Q: The target is a DUF982 domain-containing protein from Mesorhizobium: MMDNKPFEKPVVVELGHVGKYREIRSTQETAECLMTVWPLNRGPRHRDALDTCLKVLEGYRSTADARRALVEAAKESDVLVPEERLSDGRLPEDKLPEGKLPQGKLH

The starting minibinder is: SRARRAMRRRVMRLLRAMSAASGTAAMRALVRFFKDMSDREFNAIYDEAEREARREGASLEAAFLLLLKDAFHEYMRRERRRRGIPQ

In silico complex, binder last:
Amino acid sequence: MMDNKPFEKPVVVELGHVGKYREIRSTQETAECLMTVWPLNRGPRHRDALDTCLKVLEGYRSTADARRALVEAAKESDVLVPEERLSDGRLPEDKLPEGKLPQGKLH
Amino acid sequence: SRARRAMRRRVMRLLRAMSAASGTAAMRALVRFFKDMSDREFNAIYDEAEREARREGASLEAAFLLLLKDAFHEYMRRERRRRGIPQ
Repeated sequence: MMDNKPFEKPVVVELGHVGKYREIRSTQETAECLMTVWPLNRGPRHRDALDTCLKVLEGYRSTADARRALVEAAKESDVLVPEERLSDGRLPEDKLPEGKLPQGKLH
Repeated sequence: SRARRAMRRRVMRLLRAMSAASGTAAMRALVRFFKDMSDREFNAIYDEAEREARREGASLEAAFLLLLKDAFHEYMRRERRRRGIPQ
């Protein structure tokens, strides 16, 4: 039986394209991202995070440890979204490059 | 051996959990690649993972998963080349 308790706070990362955010809420989601979509500029924090996720899923470590390890891997790969944006939920509009078309909205 | 069988079970469980969370075609293909892996191929990765874990002081399981990912990527690249699909 794997421990999949959600993180106390989600971790938001920017993966793939500029402005494309992913909210990571659990150890399983962390492991999936580390294995499948993580950027090529990874390092030892990536391995540490994967190792920590395995230990959490098997009950040897806490979900807080997995979250902390994910944050370190995201910093290492320069994909972590700062916490102040989590309370806002979006990028400030005045920081977008000029010439970028308005982001799509549902009708 | 007992340790190798335990590793194989552990890795399969993790890969299935990741596949259930995302369900991507890439994840499903990785699960199949590992499920169909021969004992010889599995043991070769396991032996290299032991050497890397000892050398770096790292988890055997994490070293194995990263080597598995590399093997899968190489397999997919060979399959695309064999079929003449540009990469």

A: Every structure and effect here is computed, and none rests on binding measurements.

Q: Taking the best design so far as the template, does changing the binder with Arg10→Phe and Met18→Arg improve binding?

A: No, predicted binding declines. In the template, binder Arg10 forms a salt bridge with target Glu58, and Met18, also in the binder's first helix, rests against target Ala31, Glu32 and Met35. The candidate has no reliable placement, so its contacts are unknown and neither change can be singled out.

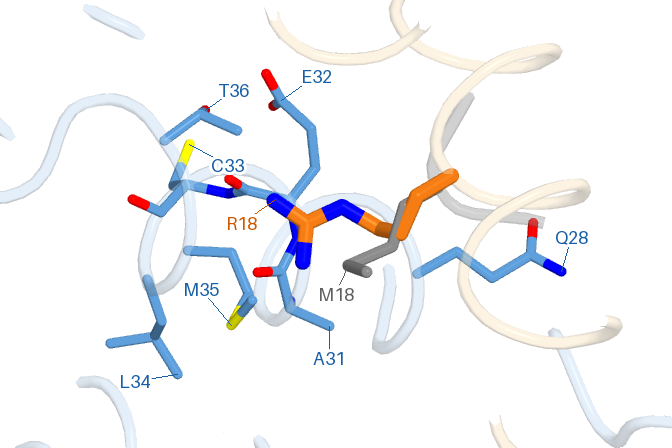
Met18→Arg overlaid on the template's pose near target Ala31, Glu32 and Met35, with the old side chain gray, the new one orange and target residues blue. In every panel, a dashed line is a polar contact in that particular model; only those that persist from model to model count as bonds in the text.

Q: In which direction do Met18→Arg and Leu65→Val push binding?

A: Sharply downward, by prediction. Leu65, in the binder's fourth helix, lies against target Met35, Leu50 and Leu54. Shortening it while adding a charge at position 18 plausibly spoils the fit to this nonpolar patch, though the new binding arrangement is uncertain.

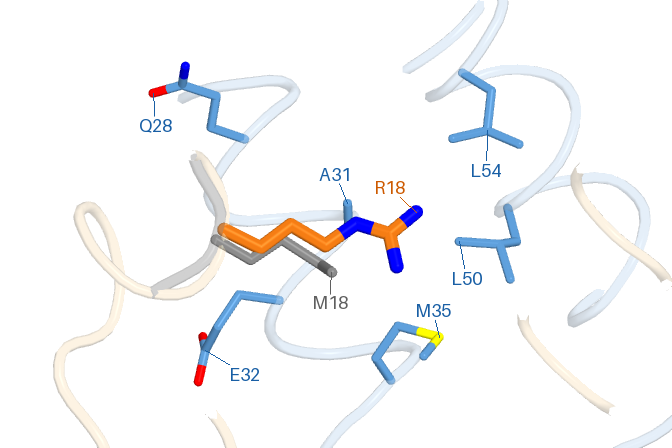
Met18→Arg overlaid on the template's pose near target Met35, Leu50 and Leu54.

Q: What's the verdict on Glu61→Tyr?

A: Unfavorable: weaker predicted binding. Glu61, in the binder's fourth helix, only grazes target Leu54. The tyrosine candidate cannot be positioned with confidence, so the contacts leave this loss unexplained.

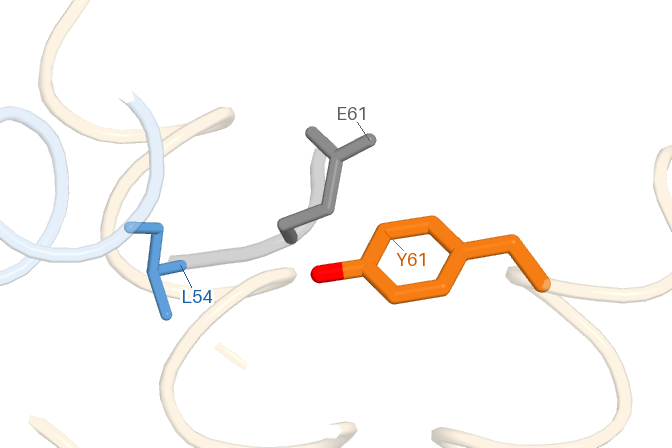
Glu61→Tyr overlaid on the template's pose beside target Leu54.

Q: Where does the candidate with Glu56→Trp and Ser59→Lys land relative to the template?

A: Far below it in the predictions. Glu56, in the binder's third helix, hardly reaches target Arg47, while Ser59 in the following loop hydrogen-bonds to target Asp51. A long lysine may not replace that short-range bond, but with paired changes and no dependable pose, this is conjecture.

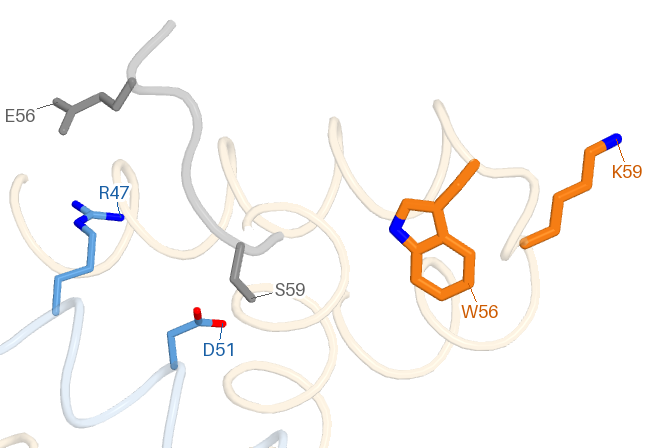
Ser59→Lys and Glu56→Trp overlaid on the template's pose near target Arg47 and Asp51.

Q: Does Ala58→Ile make this a weaker binder?

A: No, it is predicted to be much stronger, and it becomes the template. In the binder's loop, alanine only brushes target Arg47, whereas isoleucine packs against both Arg47 and Asp51. The larger side chain probably helps by covering the carbon portions of these charged residues. Elsewhere, binder Ala17 meets target Met2, and binder Thr24 and Met27 engage target Glu32, although binder Arg13 loses its salt bridge to target Glu58.

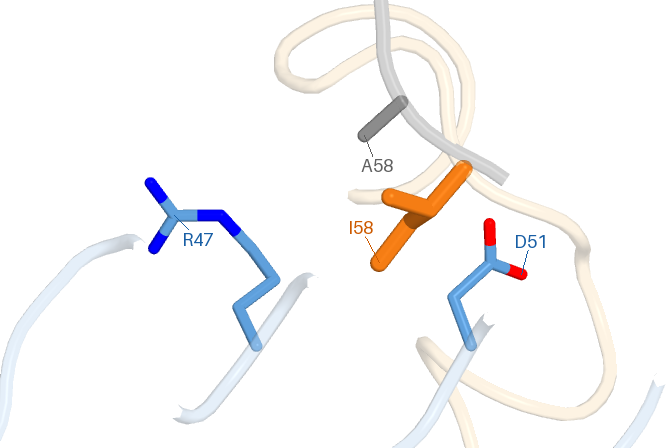
Ala58→Ile beside target Arg47 and Asp51.

Q: Compared with that template, does Leu14→Ala improve binding?

A: Yes, predicted binding improves, and the change is kept. Leucine in the binder's first helix contacts target Met2 and Leu54, while alanine scarcely reaches Leu54. Binder Glu61 now settles against target Leu54, and binder Arg10 stops packing against target Glu58. Removing bulk may let the helices seat better, though the contacts do not establish this.

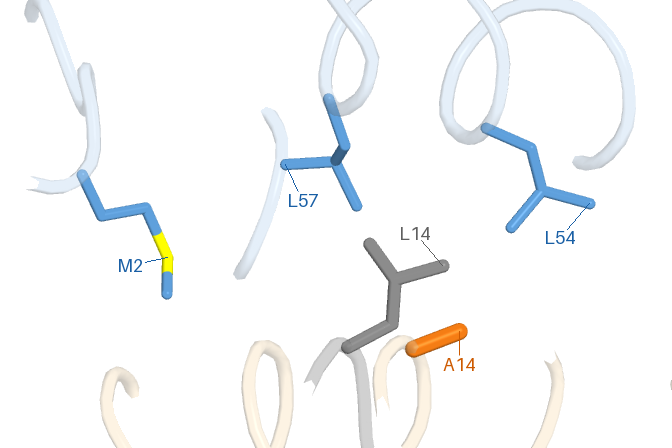
Leu14→Ala near target Met2, Leu54 and Leu57.

Q: Which way does Met18→Lys move binding?

A: Steeply downward in the computed ranking. Binder Met18 sits against target Ala31, Glu32 and Met35, and the lysine candidate yields no trustworthy pose. Together with the arginine candidates, this lone change suggests that the site disfavors a positive side chain, despite the glutamate nearby.

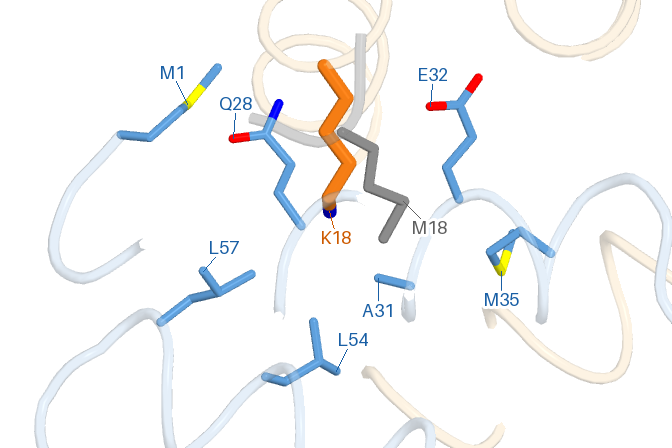
Met18→Lys near target Ala31, Glu32 and Met35.

Q: What's the verdict on Glu56→Asp with Ala62→Leu?

A: Favorable: stronger predicted binding, so both changes enter the template. In the binder's fourth helix, Ala62 contacts only target Asp51, while leucine also reaches Arg47 and Leu50. Binder Glu56, which by now forms a salt bridge with target Arg47, loses it on becoming aspartate. Other contacts shift too: binder Leu30 gains target Thr36, while binder Ile58 leaves target Asp51. The leucine's wider coverage could explain the gain, but neither change is tested alone.

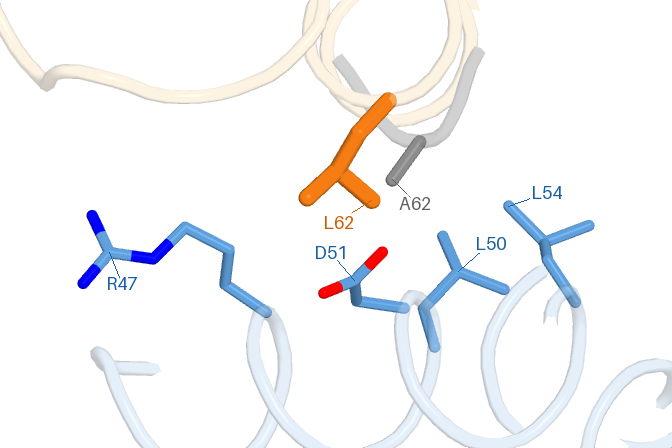
Ala62→Leu beside target Arg47, Leu50 and Asp51.

Q: Where do Ala17→Met and Lys69→Asn place the candidate?

A: On par with the template in predicted binding, so neither is kept. Lys69, in the binder's fourth helix, touches target Leu34, Met35, Arg42 and His46 and hydrogen-bonds to the Trp38 backbone. Asparagine engages only target Met35, through packing and a backbone hydrogen bond. In the binder's first helix, Met17 retains a backbone bond to target Gln28 and adds packing against Met2, Leu57 and Glu58, so a gain may be masking a loss.

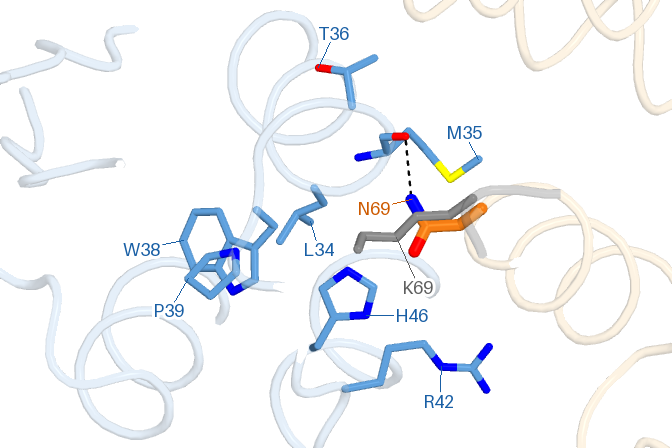
Lys69→Asn among target Leu34, Met35, Trp38, Arg42 and His46.

Q: Do Ile58→Thr and Lys69→Gln weaken the binder?

A: Yes, it is expected to be weaker. Binder Thr58 gives up most of isoleucine's contact with target Arg47. Binder Gln69 keeps target Met35 and hydrogen-bonds to Arg42 and the Leu34 backbone, but loses Trp38 and His46. Either change could be responsible.

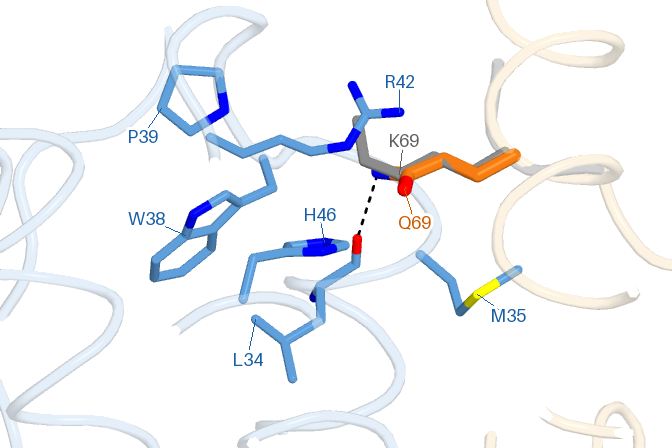
Lys69→Gln near target Leu34, Met35 and Arg42.

Q: Does His73→Tyr improve on the template?

A: No, modelled binding is on a par, and histidine stays. His73, in the binder's fourth helix, leans on target Leu40. Tyrosine adds packing against target Thr36 and Trp38, plus hydrogen bonds to the Val37 and Trp38 backbones. The contacts do not explain why these additions bring no benefit.

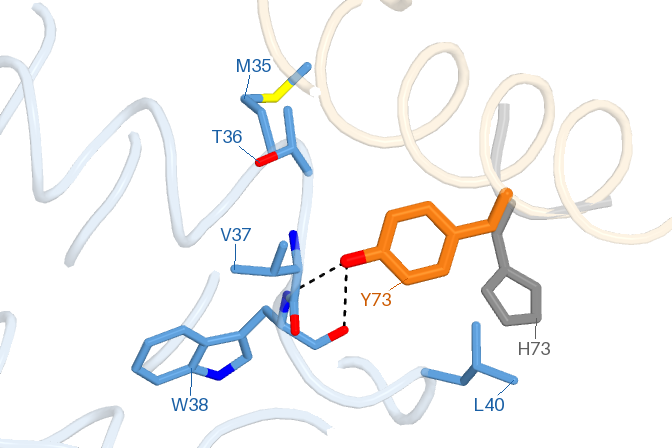
His73→Tyr beside target Thr36, Val37, Trp38 and Leu40.

Q: In which direction do Arg10→Met and Lys69→Leu push binding?

A: Far downward, the predictions say. Binder Arg10 only skims target Glu58, and methionine makes no lasting contact. Binder Leu69 retains just target Met35, and its side chain cannot donate a hydrogen bond. Amid some new packing elsewhere, binder Leu30 and His73 lose target Thr36 and Leu40, respectively. Position 69 seems the likelier cause, though it is not isolated here.

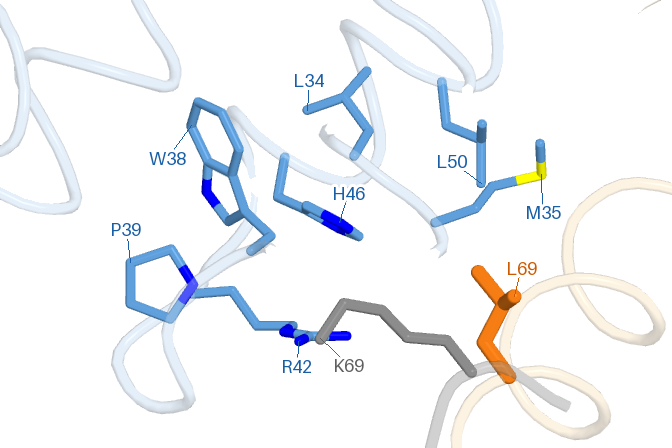
Lys69→Leu near target Met35, Trp38 and His46.

Q: What's the verdict on Lys69→Trp alone?

A: Unfavorable: much weaker predicted binding. Tryptophan lies against target Met35 and Thr36 and bonds to the Met35 backbone, abandoning lysine's reach to Trp38, Arg42 and His46. Binder Thr24 also loses target Glu32, although binder Ser59 gains a bond to target Asp51. The rigid ring probably cannot go where the slender lysine does.

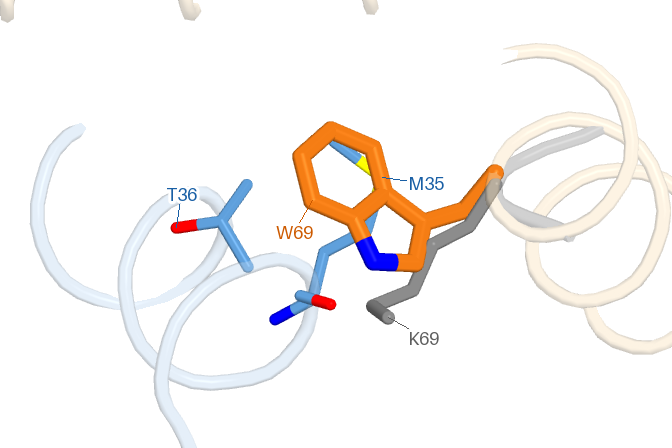
Lys69→Trp beside target Met35 and Thr36, with the template overlaid on the new pose.

Q: Where does Lys69→Arg land?

A: Level with the template by prediction, so lysine remains. Arginine packs against target Met35, Leu40 and His46 and hydrogen-bonds to the backbones of Leu34, Trp38, Pro39 and Leu40. A long, positive side chain that donates hydrogen bonds to backbone carbonyls appears to suit this site.

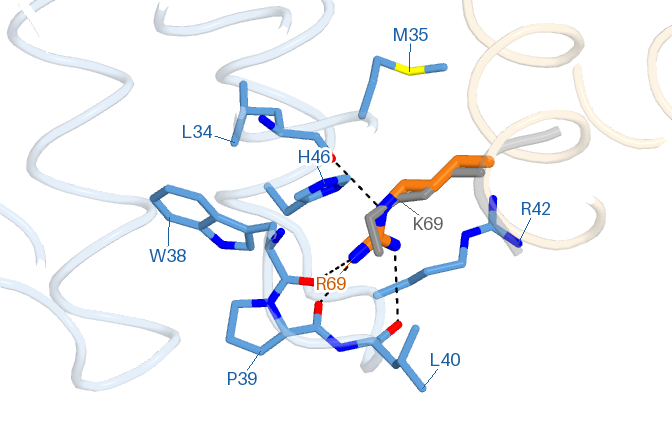
Lys69→Arg among target Leu34, Trp38, Pro39, Leu40 and His46.

Q: Is the binder weaker with Ile58→Glu and Lys69→Asp?

A: Yes, it is computed to be far weaker. Binder Glu58 forms a salt bridge with target Arg47, as does binder Asp69 with target Arg42. However, binder positions 58 and 62 stop packing against target Arg47, and position 69 loses target Leu34, Trp38 and His46. Pairing charges apparently cannot repay the lost fit.

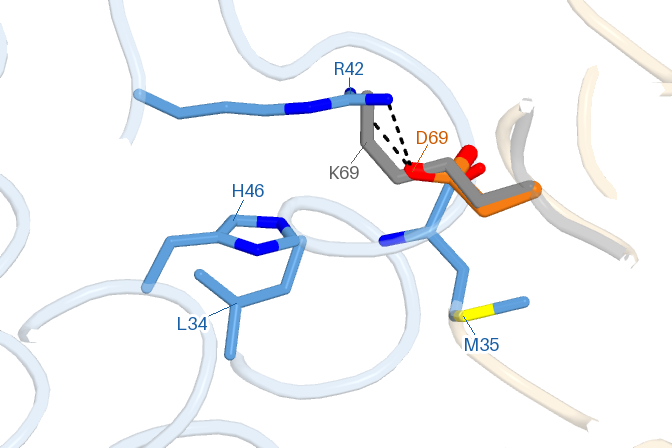
Lys69→Asp near target Met35 and Arg42, with the template overlaid on the new pose.

Q: Does Asp56→Gln improve binding?

A: No, predicted binding is about the same, and the template stands. Binder Asp56 has only marginal contact with target Arg47, while glutamine hydrogen-bonds to it. Such a bond may add little because it competes with water.

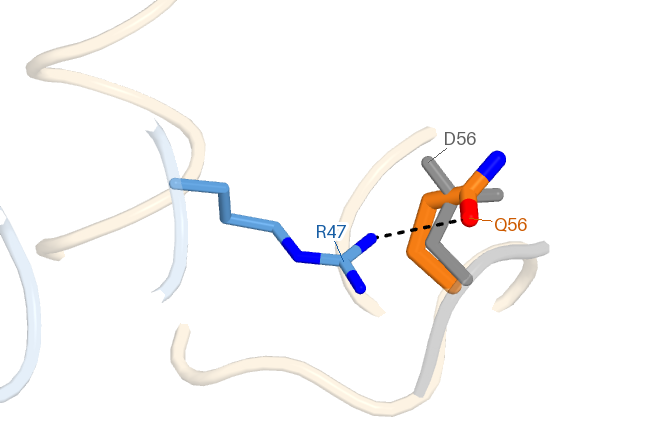
Asp56→Gln beside target Arg47.

Q: Which way do Leu62→Glu and Leu66→Tyr take binding?

A: Strongly downward, as modelled. Both leucines in the binder's fourth helix press against target Arg47, and Leu62 also covers target Leu50 and Asp51. Glutamate might repel that aspartate, and tyrosine might crowd the site, but the pose is too uncertain to tell.

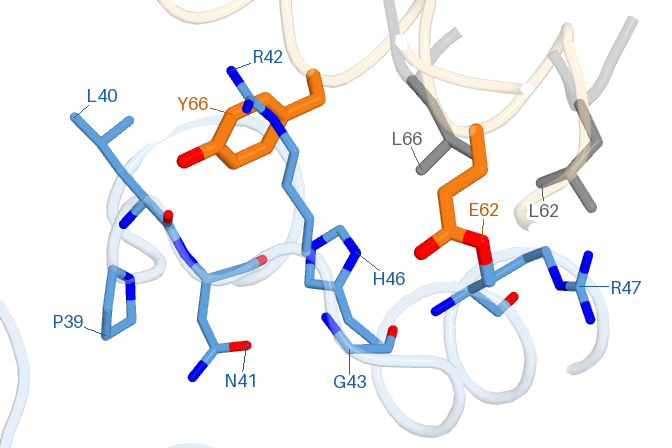
Leu66→Tyr and Leu62→Glu near target Arg42, His46 and Arg47.

Q: What's the verdict on Met18→Ile with Leu65→Phe?

A: Indifferent: no real change in predicted binding, and neither is carried forward. Binder Ile18 keeps target Ala31 and trades Met35 for Glu32 and Leu57. Binder Phe65 covers target Met35 and Leu54 as leucine does, and binder Leu68 picks up Met35. This pair seems tolerated because the patch keeps a nonpolar cover.

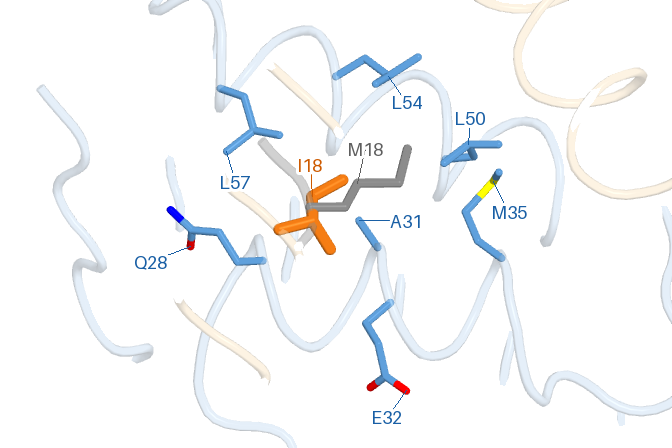
Met18→Ile near target Ala31, Glu32, Met35 and Leu57.

Q: Which design ranks best overall?

A: The template carrying Leu14→Ala, Glu56→Asp, Ala58→Ile and Ala62→Leu. It is predicted to bind far better than the start, with a confidently modelled interface. Its sequence is: SRARRAMRRRVMRALRAMSAASGTAAMRALVRFFKDMSDREFNAIYDEAEREARRDGISLELAFLLLLKDAFHEYMRRERRRRGIPQ

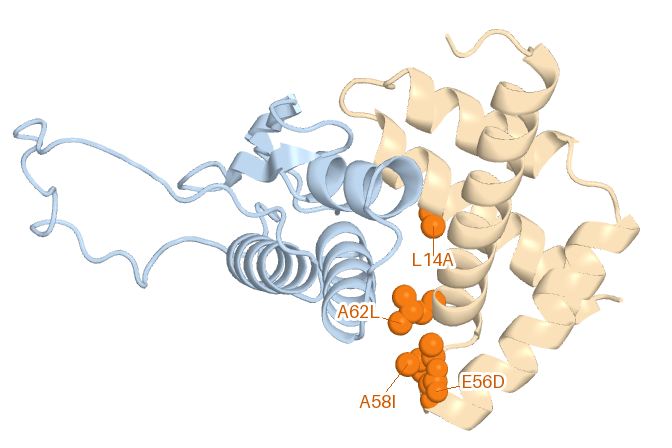
The whole final complex, with the target pale blue, the binder pale orange and side chains that differ from the start as orange spheres.

Q: What does this target want from a binder?

A: The predictions favor nonpolar coverage of its helices. That means isoleucine at binder position 58 and leucines at 62 and 66 around target Arg47, with hydrophobic side chains at binder positions 18 and 65 over target Ala31, Met35 and Leu54. Binder Thr24, Met27 and Leu30 extend the interface to target Glu32 and Thr36. At binder position 14, small alanine is preferred to leucine, and at 69, lysine or arginine is favored, reaching the backbone around target Trp38.

They disfavor a positive charge at binder position 18, tyrosine at 61 and tryptophan at 69. Candidates with acidic residues at 58, 62 or 69 also fare badly, though that evidence comes from paired changes. Extra hydrogen bonds from positions 56 and 73 bring no clear predicted gain, and new salt bridges appear to be a poor trade for close packing.